# Edits to a minibinder against a Paenibacillus CDI immunity protein domain-containing protein

The target was a CDI immunity protein domain-containing protein from Paenibacillus.

Target sequence: MYKILTTKAEIDRLVESYFWIIDFPRALTYFGDHERHGYGSGPLEVQFSSYHMPEEEEYIGDQKVCFIGEPPAYDEDVIAVMEHDEFYNYLMIYSEKYVEEHPEAKQEIYNLLDMVKKRLGLHS

Starting binder sequence: SSRLKRMLEWMIEKAEENGVDPDVIERLRELQANADFMSDEELKAAIRALAHEPAMPKVLFYEV

The two are predicted to dock like this:
């Protein structure tokens, strides 16, 4: 069903496409809320492992995050599955970019990042 | 590019389906009409700006 993206270049592009269009602070709010299982639009989405039950065919594996691209953003259905730490690394990159453009949001963004880190079970 | 124009068409469809302020829909359609005369960077920036108009994020983005 989904074409699995495996190269860094393809994965980076899908992640960039998602964060190009998404409302970044709102996305972080959803990512940090353990009651939420994904956020995005029809053509560009993020889903956590908890979105599907383990017995479902669409289950992406335990402790994973995926980015999904669909038409019209992509010509076909594509998916990139990654570990929690890989996902968090992308969030740090895009948070720095957002804060550079919106310096007044620095405290808000880093507070939201800390909540996501806790949700992902990552320890400092 | 054709991908950016298809994304814009999708945004207009969602805005119309959800009864978004006609002024916002008019601006989306004006951007659509001008898209062929814009660089990809200009078009990307304009699309992003309209996607973040106050009425638009709740229409385009949702918990999945």
């Amino acid at each position: 069903m989904y074409k699995i993206l495996t190269t860094k270049a393809e994965i980076d592009r899908l992640v960039e496409s998602y964060f190009w269009i998404i409302d970044f602070p709102r996305a972080l709010t959803y990512f940090g809320d353990h009651e939420r299982h994904g956020y995005g639009s029809g053509p560009l989405e993020v889903q956590f492992s908890s979105y599907h039950m383990p017995e479902e065919e669409e289950y992406i594996g335990d402790q994973k995050v995926c980015f999904i691209g669909e038409p019209p953003a992509y010509d076909e259905d594509v998916i990139a599955v990654m570990e929690h730490d890989e996902f968090y690394n992308y969030l740090m990159i895009y948070s720095e970019k957002y804060v550079e453009e919106h310096p007044e949001a620095k405290q808000e963004i880093y507070n939201l990042l800390d909540m996501v880190k806790k949700r992902l079970g990552l320890h400092s | 590019s054709s991908r950016l124009k298809r994304m814009l068409e999708w945004m207009i469809e969602k805005a119309e389906e959800n009864g978004v302020d006609p002024d916002v829909i008019e601006r989306l359609r004006e951007l659509q009409a001008n898209a062929d005369f814009m660089s990809d960077e200009e078009l990307k920036a304009a699309i992003r700006a309209l996607a973040h108009e106050p009425a638009m994020p709740k229409v385009l983005f949702y918990e999945v």

All structures and outcomes described here were computed, and none has been verified by experiment.

## Trial 1: A51L/E63H

The sequence containing A51L/E63H was predicted to bind far more loosely than the starting design. Binder A51, in helix 3, had rested against target I21, while E63, in the C-terminal strand, had contacted target Y30 and formed a salt bridge with target R36. The variant could not be placed reliably on the target. Leucine may have crowded a tight site, but neither edit was tested alone.

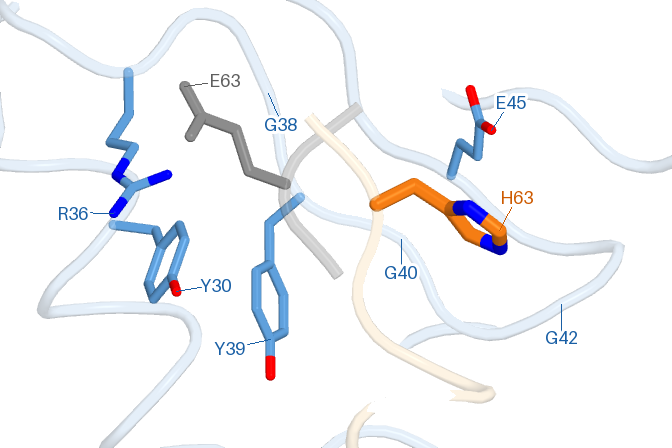
E63H near target Y30 and R36, with the old side chain gray, the new one orange and target residues blue. Dashes in these pictures mark polar contacts in a single prediction; only those that persist from model to model count as bonds in the text.

## Trial 2: R6A/V64H

All told, the R6A/V64H variant was modelled as binding more strongly than the starting design, and both edits were carried forward. In helix 1, alanine gave up a salt bridge with target D75. At the C-terminus, histidine retained valine's packing against target G38 and Y51, hydrogen-bonded to target E45 and paired its backbone with target H37 and G38. This extended strand pairing plausibly outweighed the lost bridge.

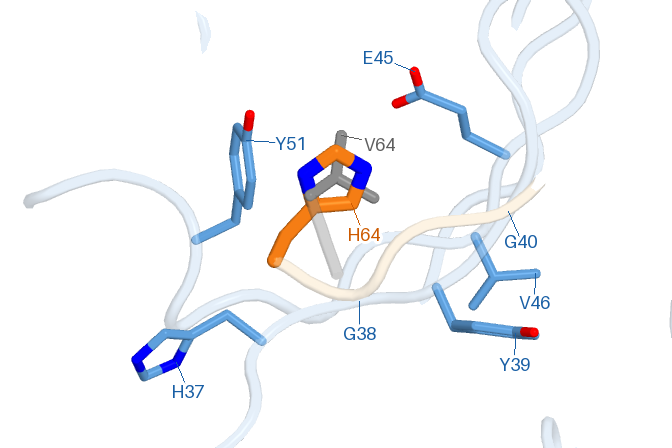
V64H beside target H37, G38, E45 and Y51.

## Trial 3: K58D/E63P

With K58D/E63P, predicted affinity rose sharply, and the variant became the best design so far. Binder K58, in helix 4, had lacked a steady partner, whereas aspartate formed a salt bridge with target R26. Proline kept the contacts with target Y30 and R36 and added target Y39. Binder R48 also gained a salt bridge with target E101. Both charge complementarity and a stiffer strand lying against aromatic rings may have contributed.

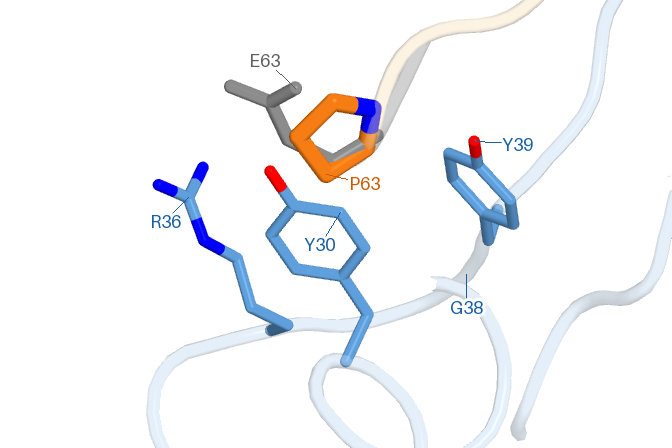
E63P among target Y30, R36 and Y39.

## Trial 4: R3M/R48K

The R3M/R48K variant's affinity was estimated to be much lower than that of the best design so far. Methionine could not supply the hydrogen bond from binder R3 to the backbone of target A73. Lysine only grazed target W20, against which arginine had packed, and missed the bridge to target E101. Binder M7 also lost target P72 and A73, suggesting that the disturbance spread.

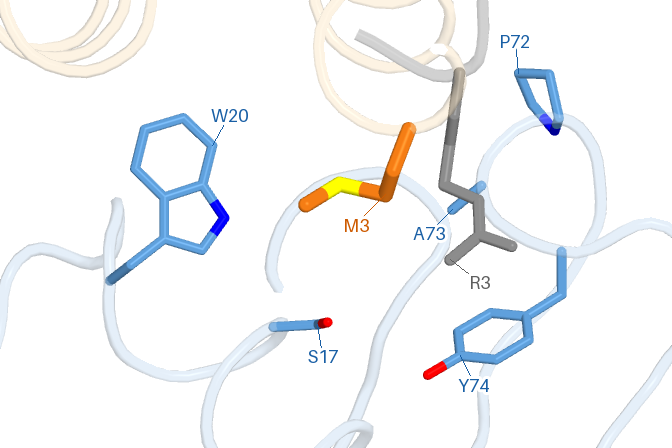
R3M near target S17, W20 and A73.

## Trial 5: R3M/N18G/R48K

R3M/N18G/R48K appeared roughly neutral for predicted binding and was not retained. Here binder M3 lay against target A73, and K48 reproduced arginine's contacts with target W20 and E101. Only N18G distinguished this variant from that of trial 4, so it seemed to offset the other edits. The contacts did not explain how, since neither asparagine nor glycine steadily touched the target.

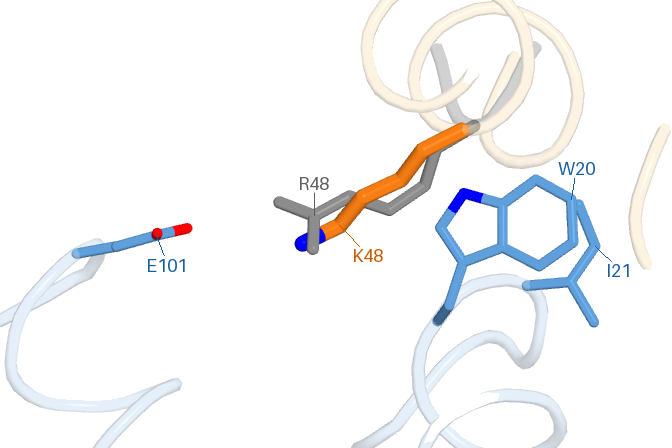
R48K beside target W20, I21 and E101.

## Trial 6: M7R/A51T

The sequence containing M7R/A51T was predicted to bind much more loosely than the best design so far, and its placement was uncertain. Binder M7 had nestled against target P43, P72 and A73, and A51 against target I21. Both surfaces are nonpolar and would probably offer little compensation for burying a charged arginine or a larger, polar threonine.

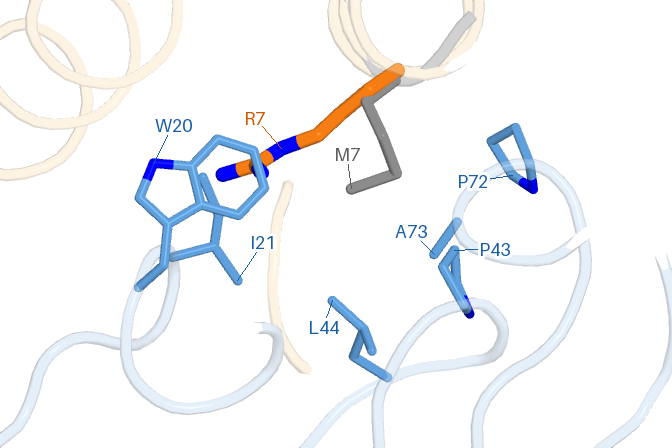
M7R, overlaid on the earlier design's pose, near target P43, P72 and A73.

## Trial 7: M7I/L60K/P63E

Overall, the M7I/L60K/P63E variant was modelled as binding far more weakly, and the binder shifted position. Isoleucine exchanged target P43 for W20, and lysine lost leucine's faint contact with target S41. Glutamate formed a salt bridge with target R36 but surrendered proline's packing against target Y30 and Y39. The bridges from helix 3 to target E16 and E101 also disappeared, so the new charge pair came with widespread losses.

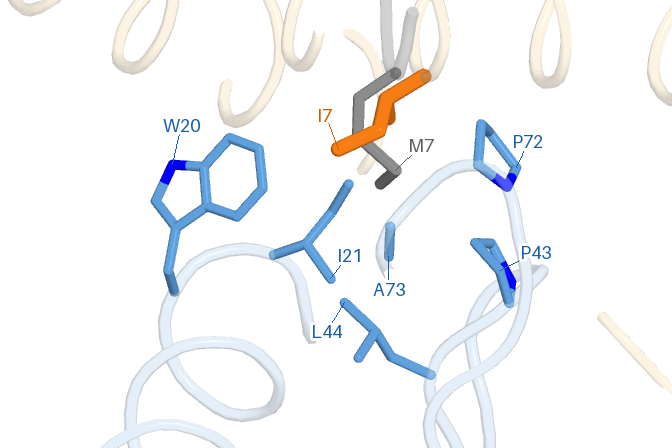
M7I among target W20, P43, P72 and A73.

## Trial 8: W10L/R48Y

With W10L/R48Y, computed affinity fell steeply. The broad ring of binder W10 had spanned target S41, P43 and P72, whereas leucine reached only the prolines. Tyrosine stayed against target W20 but, being uncharged, could not replace arginine's bridge to target E101. Binder K44 and H52 also lost hydrogen bonds, so both helix 1 and helix 3 may have been less well anchored.

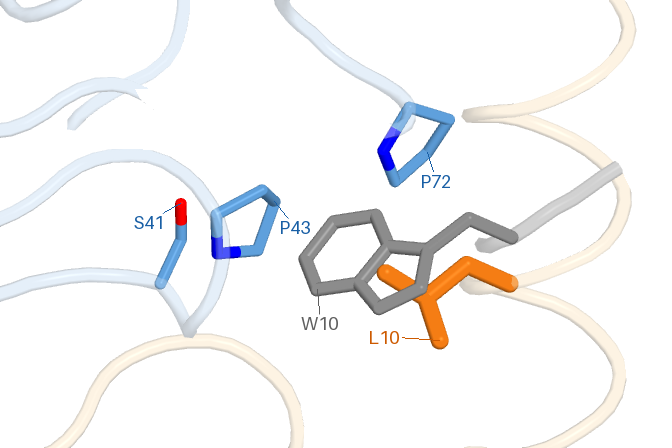
W10L beside target S41, P43 and P72.

## Trial 9: R48K/D58L

The R48K/D58L variant's affinity was estimated to be far below that of the best design so far. Leucine still touched target R26 but offered no opposing charge. As in trial 4, lysine missed target E101 and merely brushed target W20 and I21. Binder K44 lost its bridge to target E16 as well, making depleted charge pairing a likely explanation.

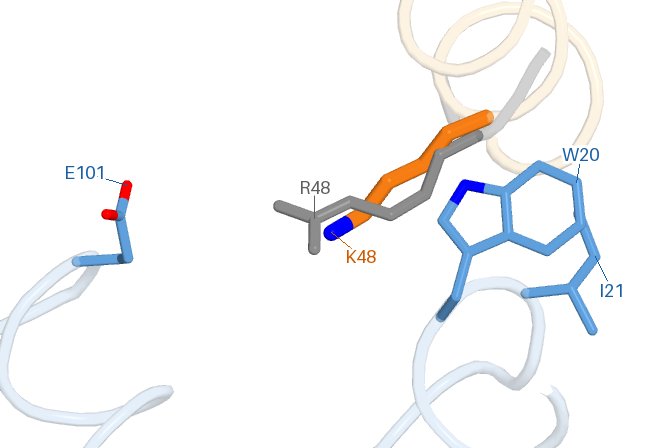
R48K with target W20, I21 and E101.

## Trial 10: R48V/F61S

R48V/F61S appeared highly detrimental to predicted binding, and no dependable complex emerged. Binder F61, in the loop before the strand, had fitted among target I21, I22, Y39, G40 and S41. Serine was probably too small and polar to fill that space, while valine lacked the reach and charge with which R48 had engaged target E101.

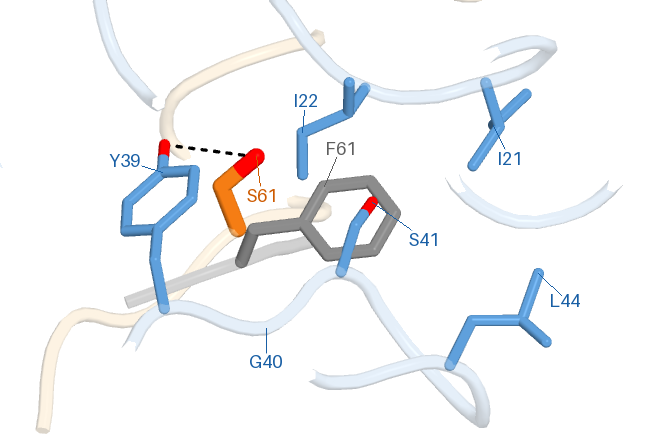
F61S among target I21, I22, Y39, G40 and S41.

## Trial 11: H52F/D58E/P63Q

The sequence containing H52F/D58E/P63Q was expected to bind much more loosely. Phenylalanine touched target D23 but could not donate histidine's hydrogen bonds to the backbone of target I21 and I22. Glutamate lost target R26 despite sharing aspartate's charge, suggesting that geometry also mattered. Glutamine lost target Y39, and binder R48 and A51 parted from their target partners, leaving no single evident cause.

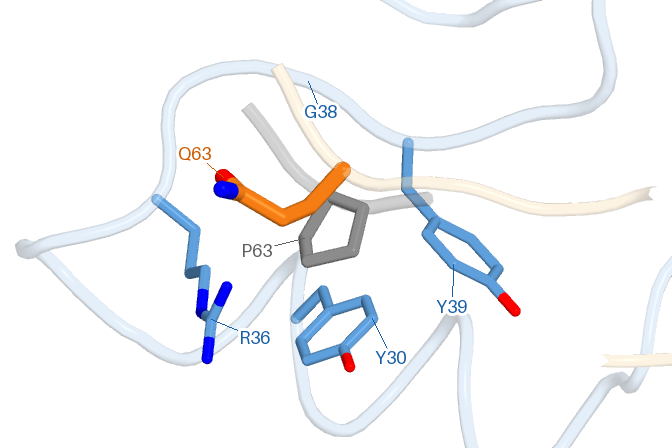
P63Q near target Y30, R36 and Y39.

## Trial 12: K44F/Y62H

All told, the K44F/Y62H variant was modelled as binding far more weakly, with no trustworthy placement. Binder K44 had combined packing against target W20 with a salt bridge to target E16, which phenylalanine cannot form. Binder Y62 had lain against target S41 and paired with the backbone of target G40. Histidine could in principle preserve that pairing, but its own effect remained unknown.

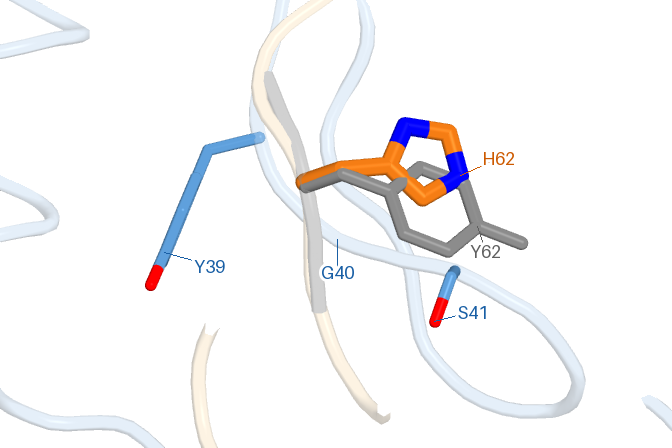
Y62H beside target Y39, G40 and S41.

## Trial 13: M7F/I47W/P57D

With M7F/I47W/P57D, predicted affinity dropped greatly, although each edit made new contacts. Phenylalanine traded target P72 and A73 for I21 and S41, tryptophan kept target W20 and hydrogen-bonded to the target I21 backbone, and aspartate bridged to target R26. However, binder K44 lost its polar contacts and A51 lost target I21. The bulky rings may have displaced helix 3.

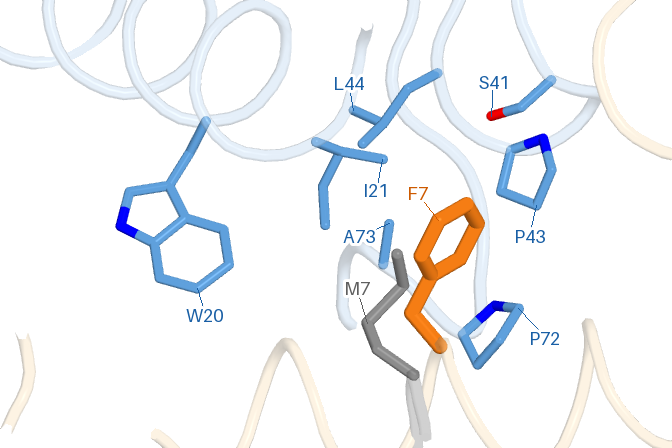
M7F among target I21, S41, P43 and P72.

## Trial 14: M7E/H64S

The M7E/H64S variant's affinity was estimated to be much lower than that of the best design so far, and its binding geometry was unresolved. Like arginine earlier, glutamate put a charge where methionine had met nonpolar target residues. Serine was probably too short to reproduce histidine's side-chain contacts with target E45 and Y51.

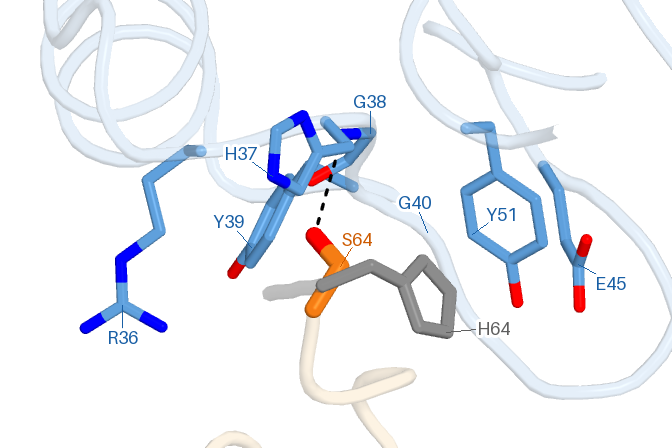
H64S near target H37, G38, E45 and Y51.

## Trial 15: I47L/F61Y

I47L/F61Y appeared strongly detrimental to modelled binding, conservative though both edits were. Leucine, like isoleucine, contacted target W20. Tyrosine kept most of phenylalanine's neighbours, losing target G40 and adding a hydrogen bond to the backbone of target I21. The contacts did not account for so large a decline, though these sites may be sensitive to exact shape.

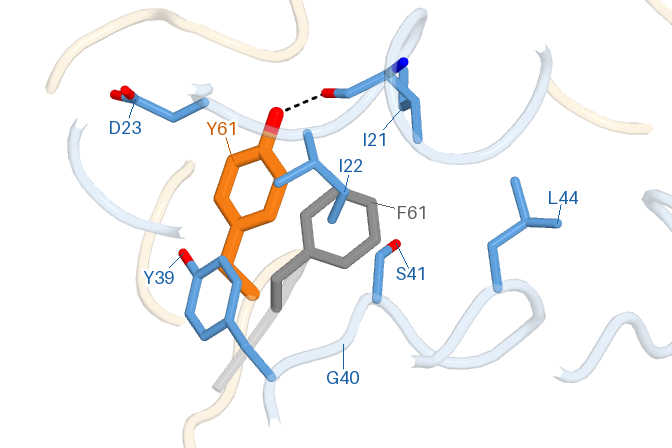
F61Y among target I21, I22, Y39, G40 and S41.

## Trial 16: K44V/A51W

The sequence containing K44V/A51W was predicted to bind far more loosely and could not be positioned with confidence. Valine removed the charge that had paired with target E16, and tryptophan introduced a large ring where a methyl group had met target I21. All variants that enlarged binder A51 fared this way, consistent with limited room, although each carried another edit.

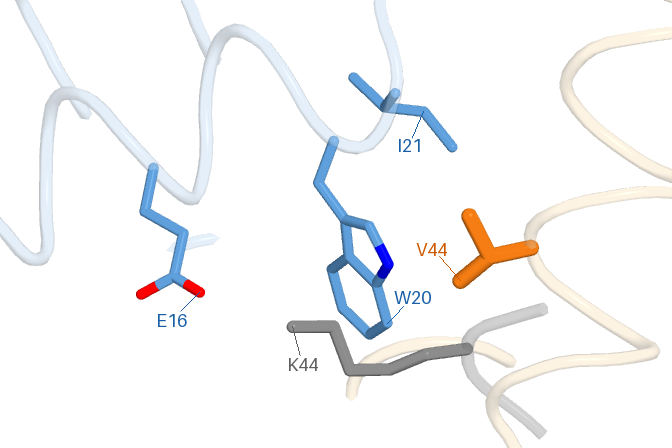
K44V beside target E16, W20 and I21.

## Trial 17: H52N/P57N/Y62E

On balance, the H52N/P57N/Y62E variant was modelled as binding more weakly. Binder N52 hydrogen-bonded to the target backbone at I21 and D23 but lost target I22, and N57 gained a hydrogen bond to target R26. Glutamate preserved the backbone pairing with target G40 without tyrosine's packing against target S41. Polar contacts thus largely survived, and the loss of ring surface may explain the decline.

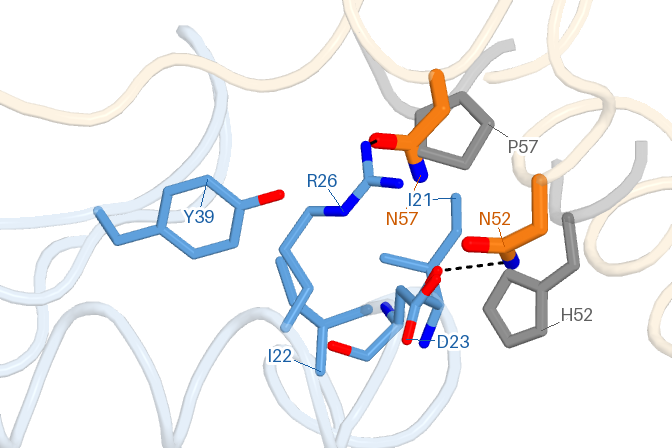
H52N/P57N near target I21, I22, D23 and R26.

## Trial 18: R3M/L4P/N18G

With R3M/L4P/N18G, predicted affinity rose, and the edits were kept. Methionine lost arginine's hydrogen bond but lay against target A73 and W20, while proline only skimmed the tryptophan that leucine had contacted. Binder M7 traded target P72 for W20, and A6 settled against target P72. Repacking at the start of helix 1, where proline is more easily accommodated, may have helped, as might N18G, which again made no steady contact.

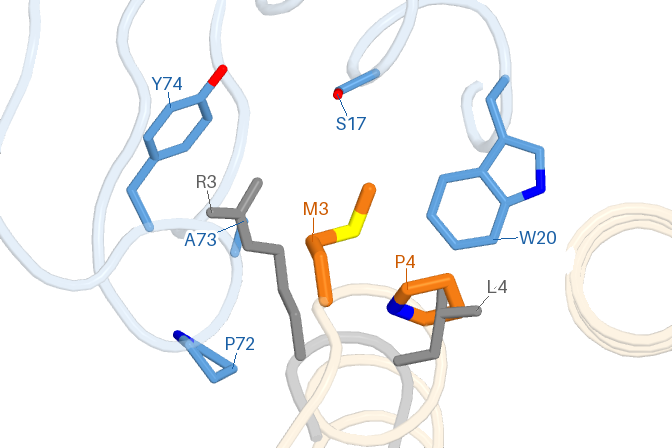
R3M/L4P near target W20, P72 and A73.

## The resulting design

The best design overall came from trial 18 and carried R3M/L4P/R6A/N18G/K58D/E63P/V64H. It had a confidently modelled interface and was predicted to bind far more strongly than the starting design.

Final binder sequence: SSMPKAMLEWMIEKAEEGGVDPDVIERLRELQANADFMSDEELKAAIRALAHEPAMPDVLFYPH

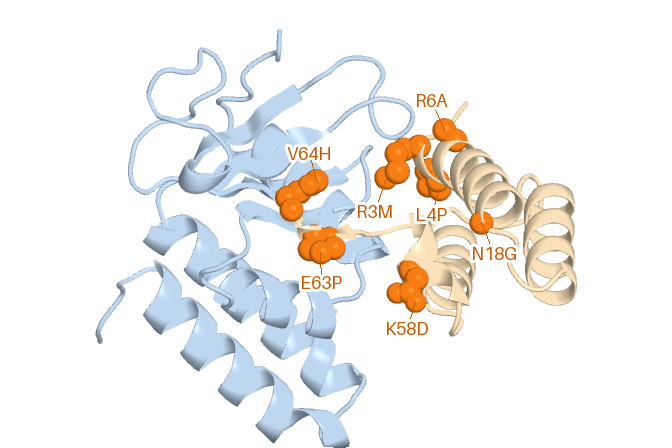
The whole final complex, with the target pale blue, the binder pale orange and side chains differing from the start as orange spheres.

## What the predictions favored

Most edits were tested in combination, so these preferences are inferences. In helix 1, the predictions favored nonpolar cover for target W20, P43, P72 and A73, supplied by binder M3, A6, M7 and the broad W10. In helix 3, they favored long, positive side chains at 44 and 48, lying against target W20 while reaching target E16 and E101, together with isoleucine at 47, a small alanine at 51 and a hydrogen-bonding histidine at 52.

Toward the binder's C-terminus, they favored aspartate at 58, although its bridge to target R26 was not evident in the final complex, and phenylalanine at 61 against target I21, I22 and Y39. Binder Y62, P63 and H64 then combined ring packing with backbone pairing along the target strand from H37 to G40.

The changes to avoid were those that accompanied predicted losses: charge at binder position 7, bulk at 47 or 51, neutral residues at 44, 48 or 58, polar replacements at 61, and removal of the rings at 10, 52 or 62 to 64.